User: A lone tryptophan sits on a strand of my target, glutaredoxin, at the site a minibinder is meant to cover.

Target: MSSKPKVVVWSKTGCHFCGEIKSYLESQNQPYENIQVDGNDALRDVLETKYGIRYVPVVEIGGDNKYEALLNPDLEELGKVLESYNQAV

Starting binder: MNEDEVLKKFNNPEKVRKLGKYMIEFLEKQGLSKEAKKVKRKIKKFMQVVDMDPISTNIFAQTMMQLHLRVLEKNGVSPDDFYDFLEQQ

Computed backbone of the complex, before any changes:
């Protein structure tokens, strides 16, 4: 029995690739939290502070008070990282 | 104390607000008043969104720590001095 990691997707309206990431996660039965940055300067400031960028998509993956971040990843990269968390204990 | 222990200790919105207060107080004690004002403004923006949910709280605490540690490094202040300060609080 394996546990799923916590996943946060930073997205905006009209971002086609953000949608592809969400569809991929849903296809893998991977729960995720969506942070919609539309019109929210405070949320973009968080990305800038953490990663030096203000663009989306950003995917954060983890769950032990630590997250690793994928900045504008492709689905292959996302899939590999998710697989590393889904291996059984 | 280390970064992981800080994130575990300051793990809800009330505690994240206290962490921000301690960061500002520490910078002022180090004679870094200009930096303290800048950090205070950034933290106020984060507090506008910190109550969204538990995952967001952890992300914002990590963001605040990254900001603080970068400010300390830029100004030649050891993170260990901050961790010692926190242990006295």
């Amino acid at each position: 029995m394996s546990s799923k990691p916590k996943v946060v997707v930073w997205s905006k309206t009209g971002c086609h690739f953000c949608g592809e990431i969400k569809s991929y996660l849903e296809s893998q039965n991977q729960p995720y939290e969506n942070i919609q940055v539309d019109g929210n300067d405070a949320l973009r400031d968080v990305l800038e502070t953490k990663y030096g960028i203000r663009y989306v998509p950003v995917v954060e993956i983890g769950g032990d008070n630590k997250y690793e971040a994928l900045l504008n990843p492709d689905l292959e990269e996302l899939g590999k990282v998710l697989e590393s968390y889904n291996q059984a204990v | 104390m280390n970064e992981d222990e800080v994130l575990k200790k300051f793990n809800n919105p009330e505690k994240v607000r206290k962490l921000g207060k301690y960061m500002i107080e520490f910078l002022e004690k180090q004679g870094l008043s200009k930096e303290a004002k800048k950090v205070k403004r950034k933290i106020k923006k984060f507090m506008q969104v910190v109550d969204m949910d538990p995952i967001s709280t952890n992300i914002f605490a990590q963001t605040m720590m990254q900001l603080h540690l970068r400010v300390l490094e830029k100004n030649g202040v050891s993170p260990d001095d901050f961790y010692d300060f926190l242990e006295q609080q």

Advisor: All structures and outcomes here come from computer prediction, with nothing measured in a lab. Each trial mutates the binder and is compared with the reference, the best design so far.

User: Is Ser56Met likely to gain or lose affinity?

Advisor: Likely neither; affinity probably holds. On the binder's fourth helix, serine only grazes target Ile35, while methionine rests against it. That extra contact isn't enough to replace the reference.

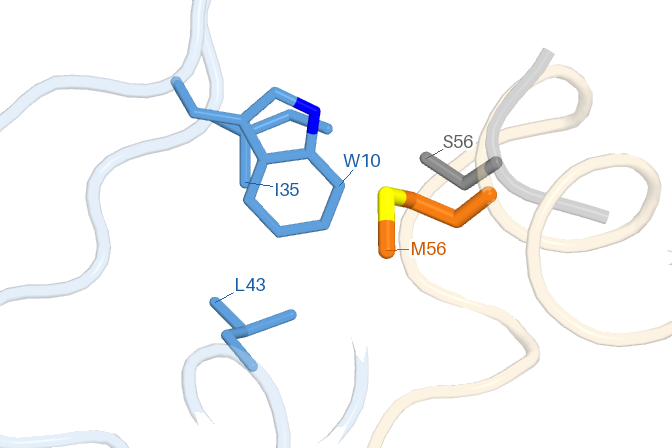
Ser56Met near target Trp10, Ile35 and Leu43, with the old side chain gray, the new one orange and target residues blue. Throughout, dashed lines are the polar contacts of just the one model drawn; only those that persist from model to model count as bonds in the text.

User: True or false: Ser56Asp weakens binding.

Advisor: False; predicted binding barely shifts. Aspartate forms a salt bridge with target Lys6 and a hydrogen bond to Tyr67, and binder Asp53 no longer sits near the like-charged target Glu33. Losses elsewhere, including binder Asn58's hydrogen bond to target Asn65, may cancel these gains.

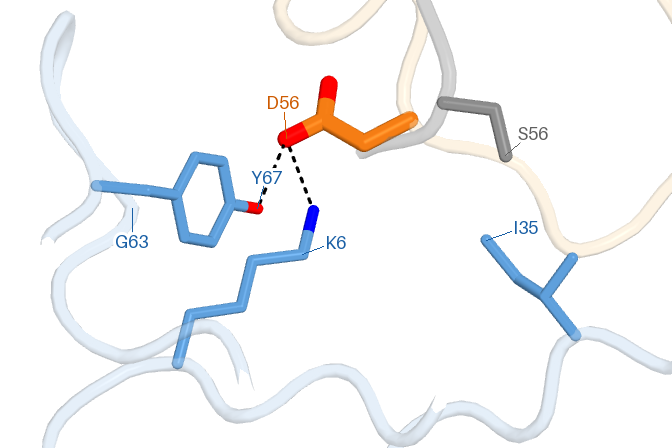
Ser56Asp with target Lys6, Ile35 and Tyr67.

User: Briefly: Lys45Arg + Ser56Met and binding?

Advisor: No real effect is predicted. Lys45, on the binder's third helix, pairs with target Asp41 and Asp45. Arginine keeps the charge but bridges only to Asp45, while methionine again meets target Ile35.

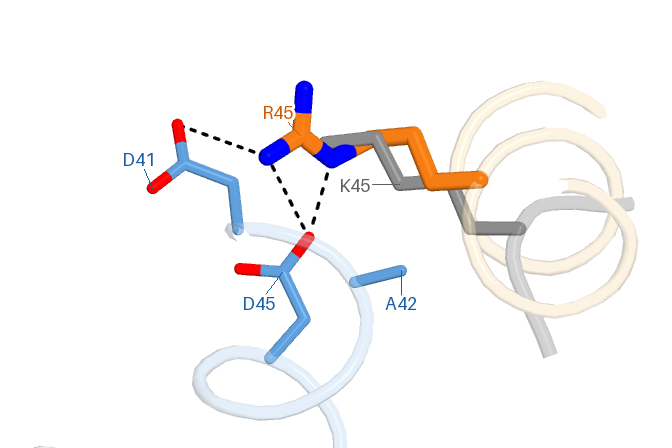
Lys45Arg with target Asp41, Ala42 and Asp45.

User: Assess whether Leu7Tyr + Phe46Asp gains or loses affinity.

Advisor: It likely loses a great deal. In the reference, Leu7 touches target Asn65, and Phe46 lies across Asp45, Val46 and Thr49 on the target's helix. The variant cannot be placed reliably. Trading a ring for a negative charge beside target Asp45 plausibly hurts, but neither mutation is tested alone.

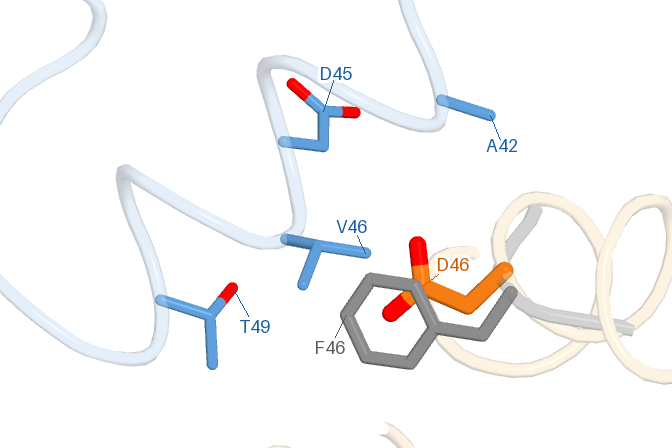
Phe46Asp, overlaid on the reference pose, with target Asp45, Val46 and Thr49.

User: True or false: Phe60Gln makes a weaker binder.

Advisor: True, it is predicted to be weaker. Phe60, on the fourth helix, contacts target Leu43 and Val46. With glutamine the binding geometry is uncertain; a polar amide probably suits that oily patch poorly.

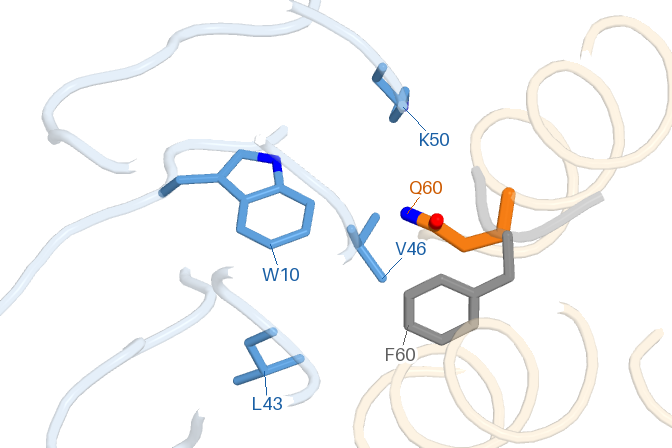
Phe60Gln with target Trp10, Leu43 and Val46.

User: In short, what does Leu7Tyr + Asn58Lys do to binding?

Advisor: It impairs predicted binding. Both original residues touch Asn65 in a target loop, and binder Asn58 hydrogen-bonds to it. The larger replacements may fit badly there, but no dependable arrangement emerges, and either could be responsible.

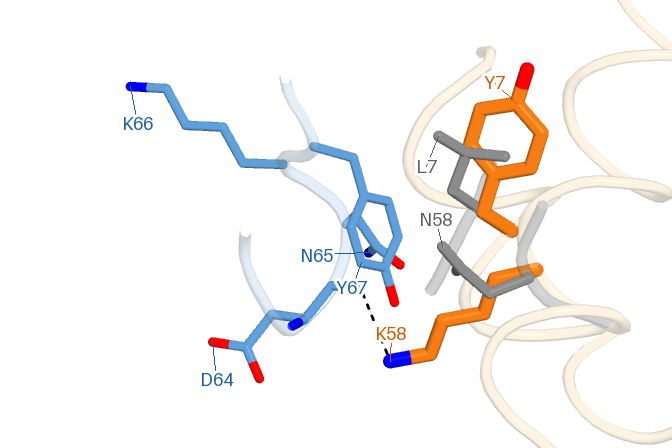
Leu7Tyr + Asn58Lys with target Asp64, Asn65 and Lys66.

User: Would Ser56Gln gain or lose affinity?

Advisor: It likely loses affinity, and its position on the target is unresolved. Serine's faint contact with target Ile35 doesn't explain why glutamine fares worse than methionine or aspartate.

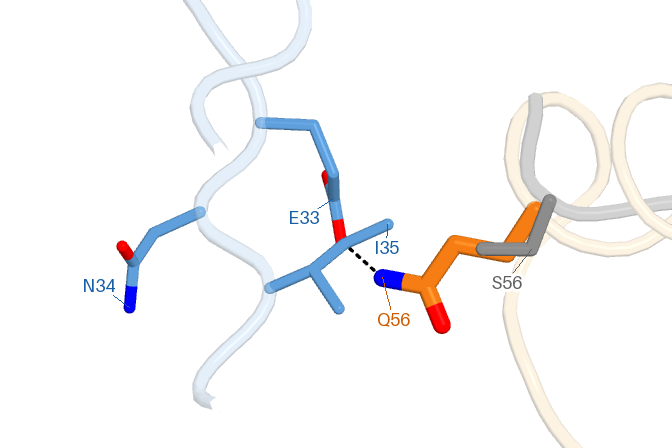
Ser56Gln with target Glu33, Asn34 and Ile35.

User: True or false: Asp53Ser + Ser56Met weakens binding.

Advisor: False, modelled binding strengthens, and this becomes the reference. In a binder loop, serine replaces a negative charge near target Glu33 and hydrogen-bonds to it. Met56 now nestles against target Val8, Trp10 and Ile35. Since Ser56Met alone is neutral, Asp53Ser appears to make the difference, possibly in cooperation with the methionine.

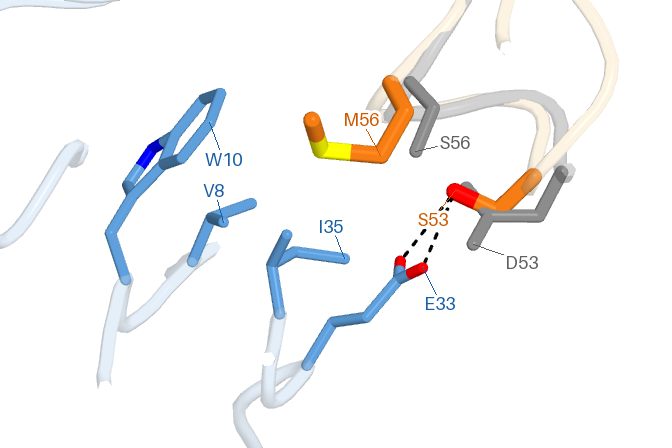
Asp53Ser + Ser56Met with target Val8, Trp10, Glu33 and Ile35.

User: Briefly: Thr63Val + Arg70Val and binding?

Advisor: Impaired, by prediction. On the fourth helix, Thr63 touches target Val46 and Thr49, whereas valine touches Thr49 and Lys50. Binder Arg70 hydrogen-bonds to the backbone of target Thr49, while the short Val70 makes no lasting contact. Losing that bond may matter, though the two effects aren't separated.

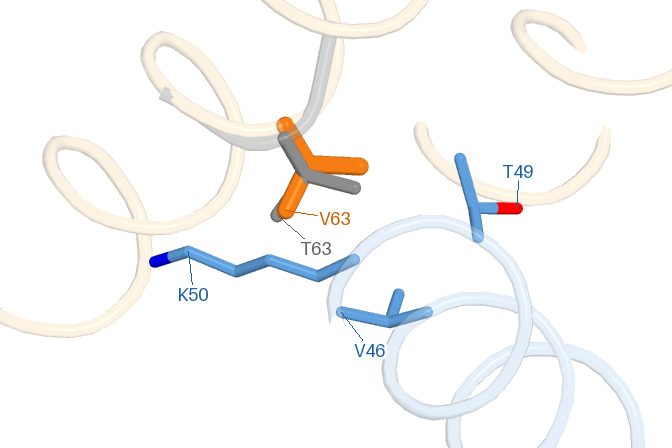
Thr63Val with target Val46, Thr49 and Lys50.

User: Assess Gln66Ile for a gain or loss of affinity.

Advisor: Likely neither, so the reference stays. Both side chains lean on target Lys50 from the fourth helix, suggesting the amide is dispensable.

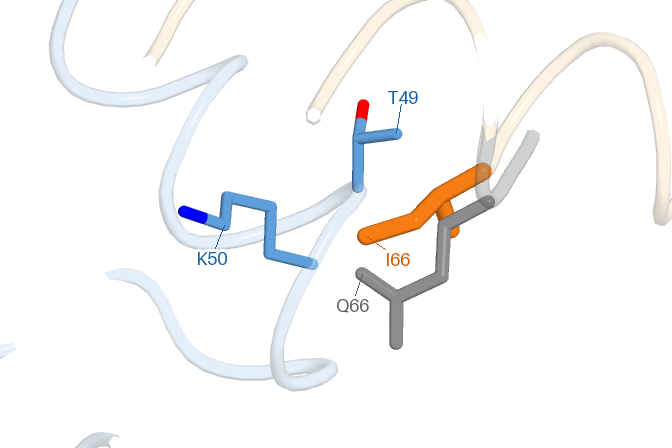
Gln66Ile with target Thr49 and Lys50.

User: True or false: Thr63Asn makes a weaker binder.

Advisor: True, it is expected to be far weaker. Threonine fits against target Val46 and Thr49, while the variant finds no trustworthy placement. Asparagine is more polar and lacks threonine's methyl group, which may spoil a close fit.

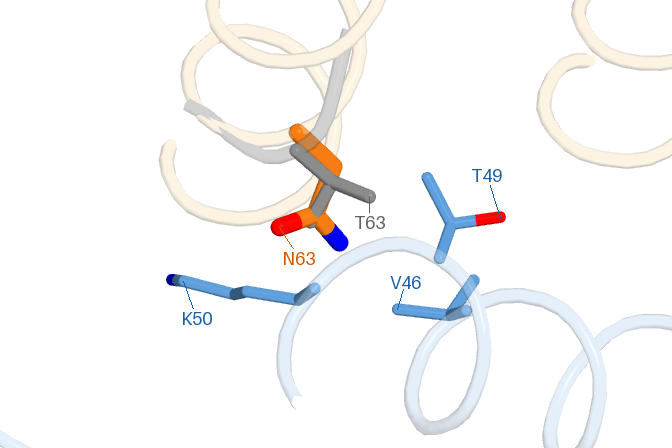
Thr63Asn with target Val46, Thr49 and Lys50.

User: In brief, how does Lys45His + Phe46Tyr affect binding?

Advisor: It impairs computed binding. Histidine hydrogen-bonds to target Asp45 but, being mostly uncharged, gives up the salt bridges to Asp41 and Asp45. Tyrosine keeps the ring against target Asp45 and Val46 and hydrogen-bonds to Thr49, which loses its bond to binder Lys42. Either the missing charge or the added hydroxyl could be the cost.

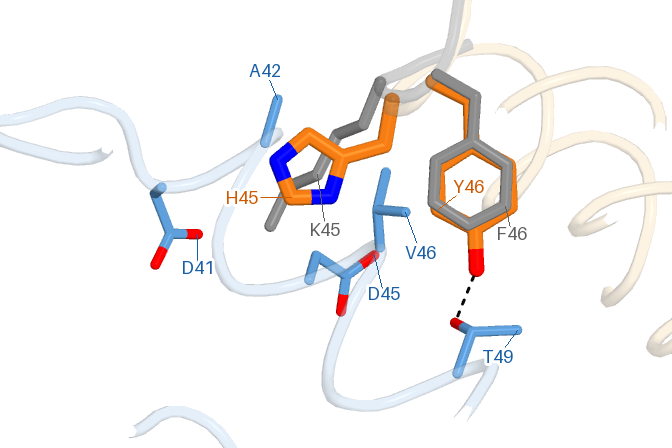
Lys45His + Phe46Tyr with target Asp41, Asp45, Val46 and Thr49.

User: Is Val49Met + Arg70Thr likely to gain or lose affinity?

Advisor: Likely to lose it. On the third helix, methionine keeps valine's contact with target Leu43 and exchanges Ala42 for Asn40. Threonine drops arginine's bond to the backbone of target Thr49. Both variants lacking Arg70 do worse, which suggests it matters without isolating it.

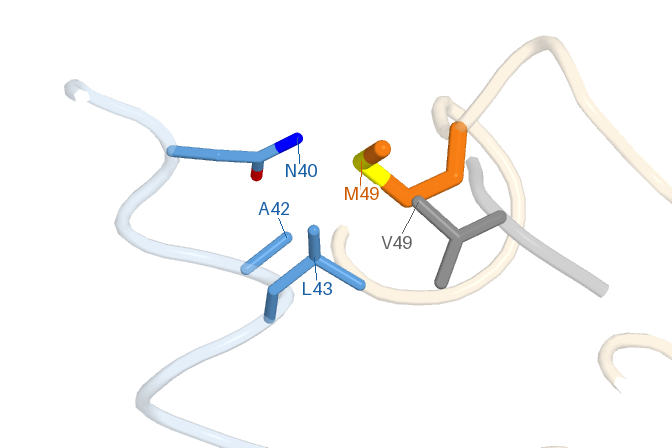
Val49Met with target Asn40, Ala42 and Leu43.

User: True or false: Phe60Ile weakens binding.

Advisor: False, predicted binding becomes far stronger, making this the reference. Phenylalanine contacts target Leu43 and Val46, yet isoleucine only brushes Val46. The gains lie nearby: binder Met56 reaches target Leu43, binder Ile59 meets target Trp10, and binder Ile55 meets target Glu33. Perhaps a smaller side chain lets its neighbours settle, provided it stays hydrophobic, unlike glutamine.

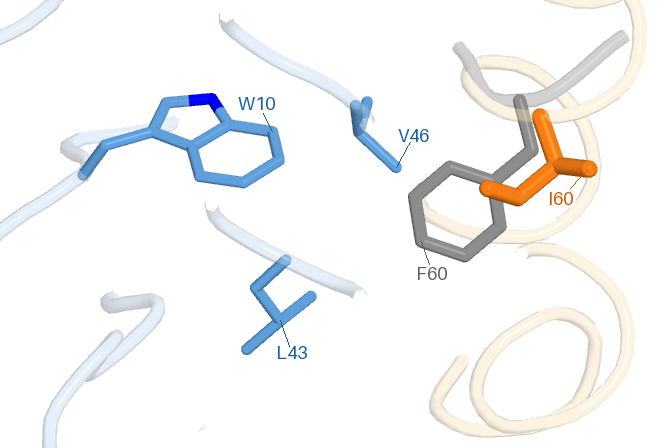
Phe60Ile with target Trp10, Leu43 and Val46.

User: Briefly: Asp4Arg and binding?

Advisor: It improves modelled binding and is carried forward. On the first helix, aspartate hardly reaches target Lys66 in the reference, while arginine lies against Asn65. Binder Gln62 gains hydrogen bonds to the backbone of target Gly63 and Asp64, although binder Asn58 loses its bond to Asn65. The benefit may come from a better fit along this target loop.

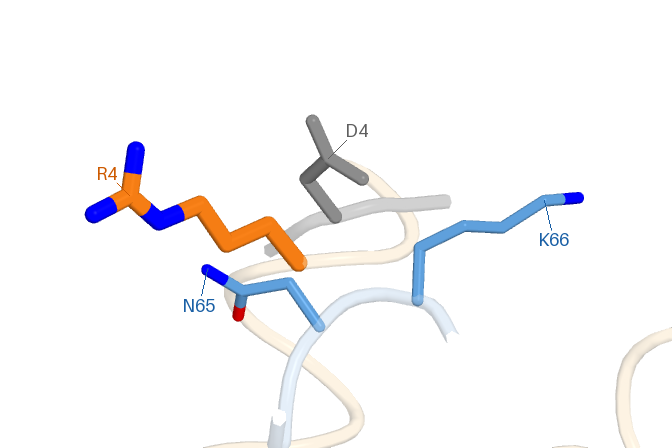
Asp4Arg with target Asn65 and Lys66.

User: Assess whether Phe46Asn + Ile55His gains or loses affinity.

Advisor: It likely loses heavily. The mutations remove the ring covering target Asp45, Val46 and Thr49 and the isoleucine beside target Glu33, leaving no credible bound arrangement. This echoes the other polar replacement of Phe46, though each comes with a second mutation.

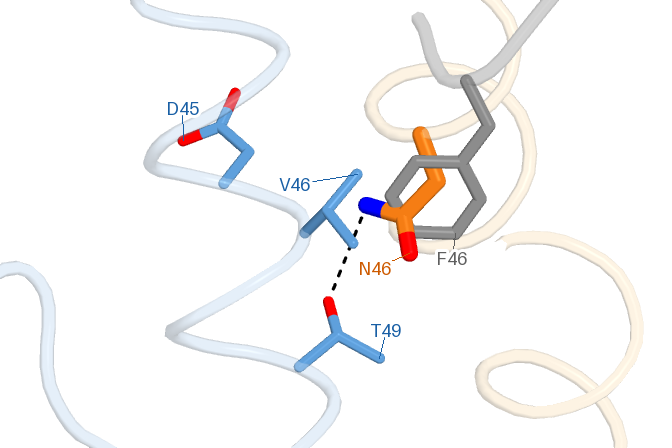
Phe46Asn with target Asp45, Val46 and Thr49.

User: Which design is best overall?

Advisor: The one carrying Asp4Arg + Asp53Ser + Ser56Met + Phe60Ile. It is predicted to bind far better than the start, with a confidently modelled interface.

Its sequence: MNEREVLKKFNNPEKVRKLGKYMIEFLEKQGLSKEAKKVKRKIKKFMQVVDMSPIMTNIIAQTMMQLHLRVLEKNGVSPDDFYDFLEQQ

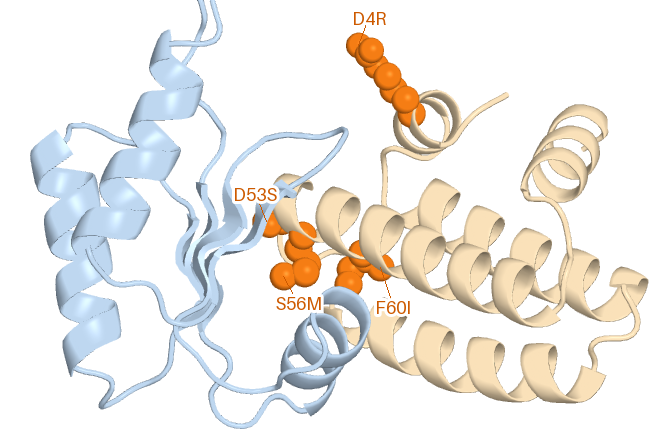
The final complex, with the target pale blue, the binder pale orange and side chains that differ from the start as orange spheres.

User: What does this target want from a binder?

Advisor: The predictions favor a hydrophobic centre, with binder Met56 against target Ile35 and Leu43, binder Ile59 against target Val8, Trp10 and Tyr67, and isoleucine in preference to phenylalanine at binder position 60.

Along the target's helix, they favor the compact Thr63 on the binder. Paired mutations suggest also keeping the binder's Phe46 ring, a positive charge at position 45 facing the target's aspartates, and Arg70 for its reach to the target backbone. At the edges, they prefer binder Ser53 beside target Glu33 and binder Arg4 beside target Asn65.

They disfavor glutamine at binder positions 56 and 60, asparagine at 63 and, less certainly, a negative charge at 53 or a small polar side chain at 46.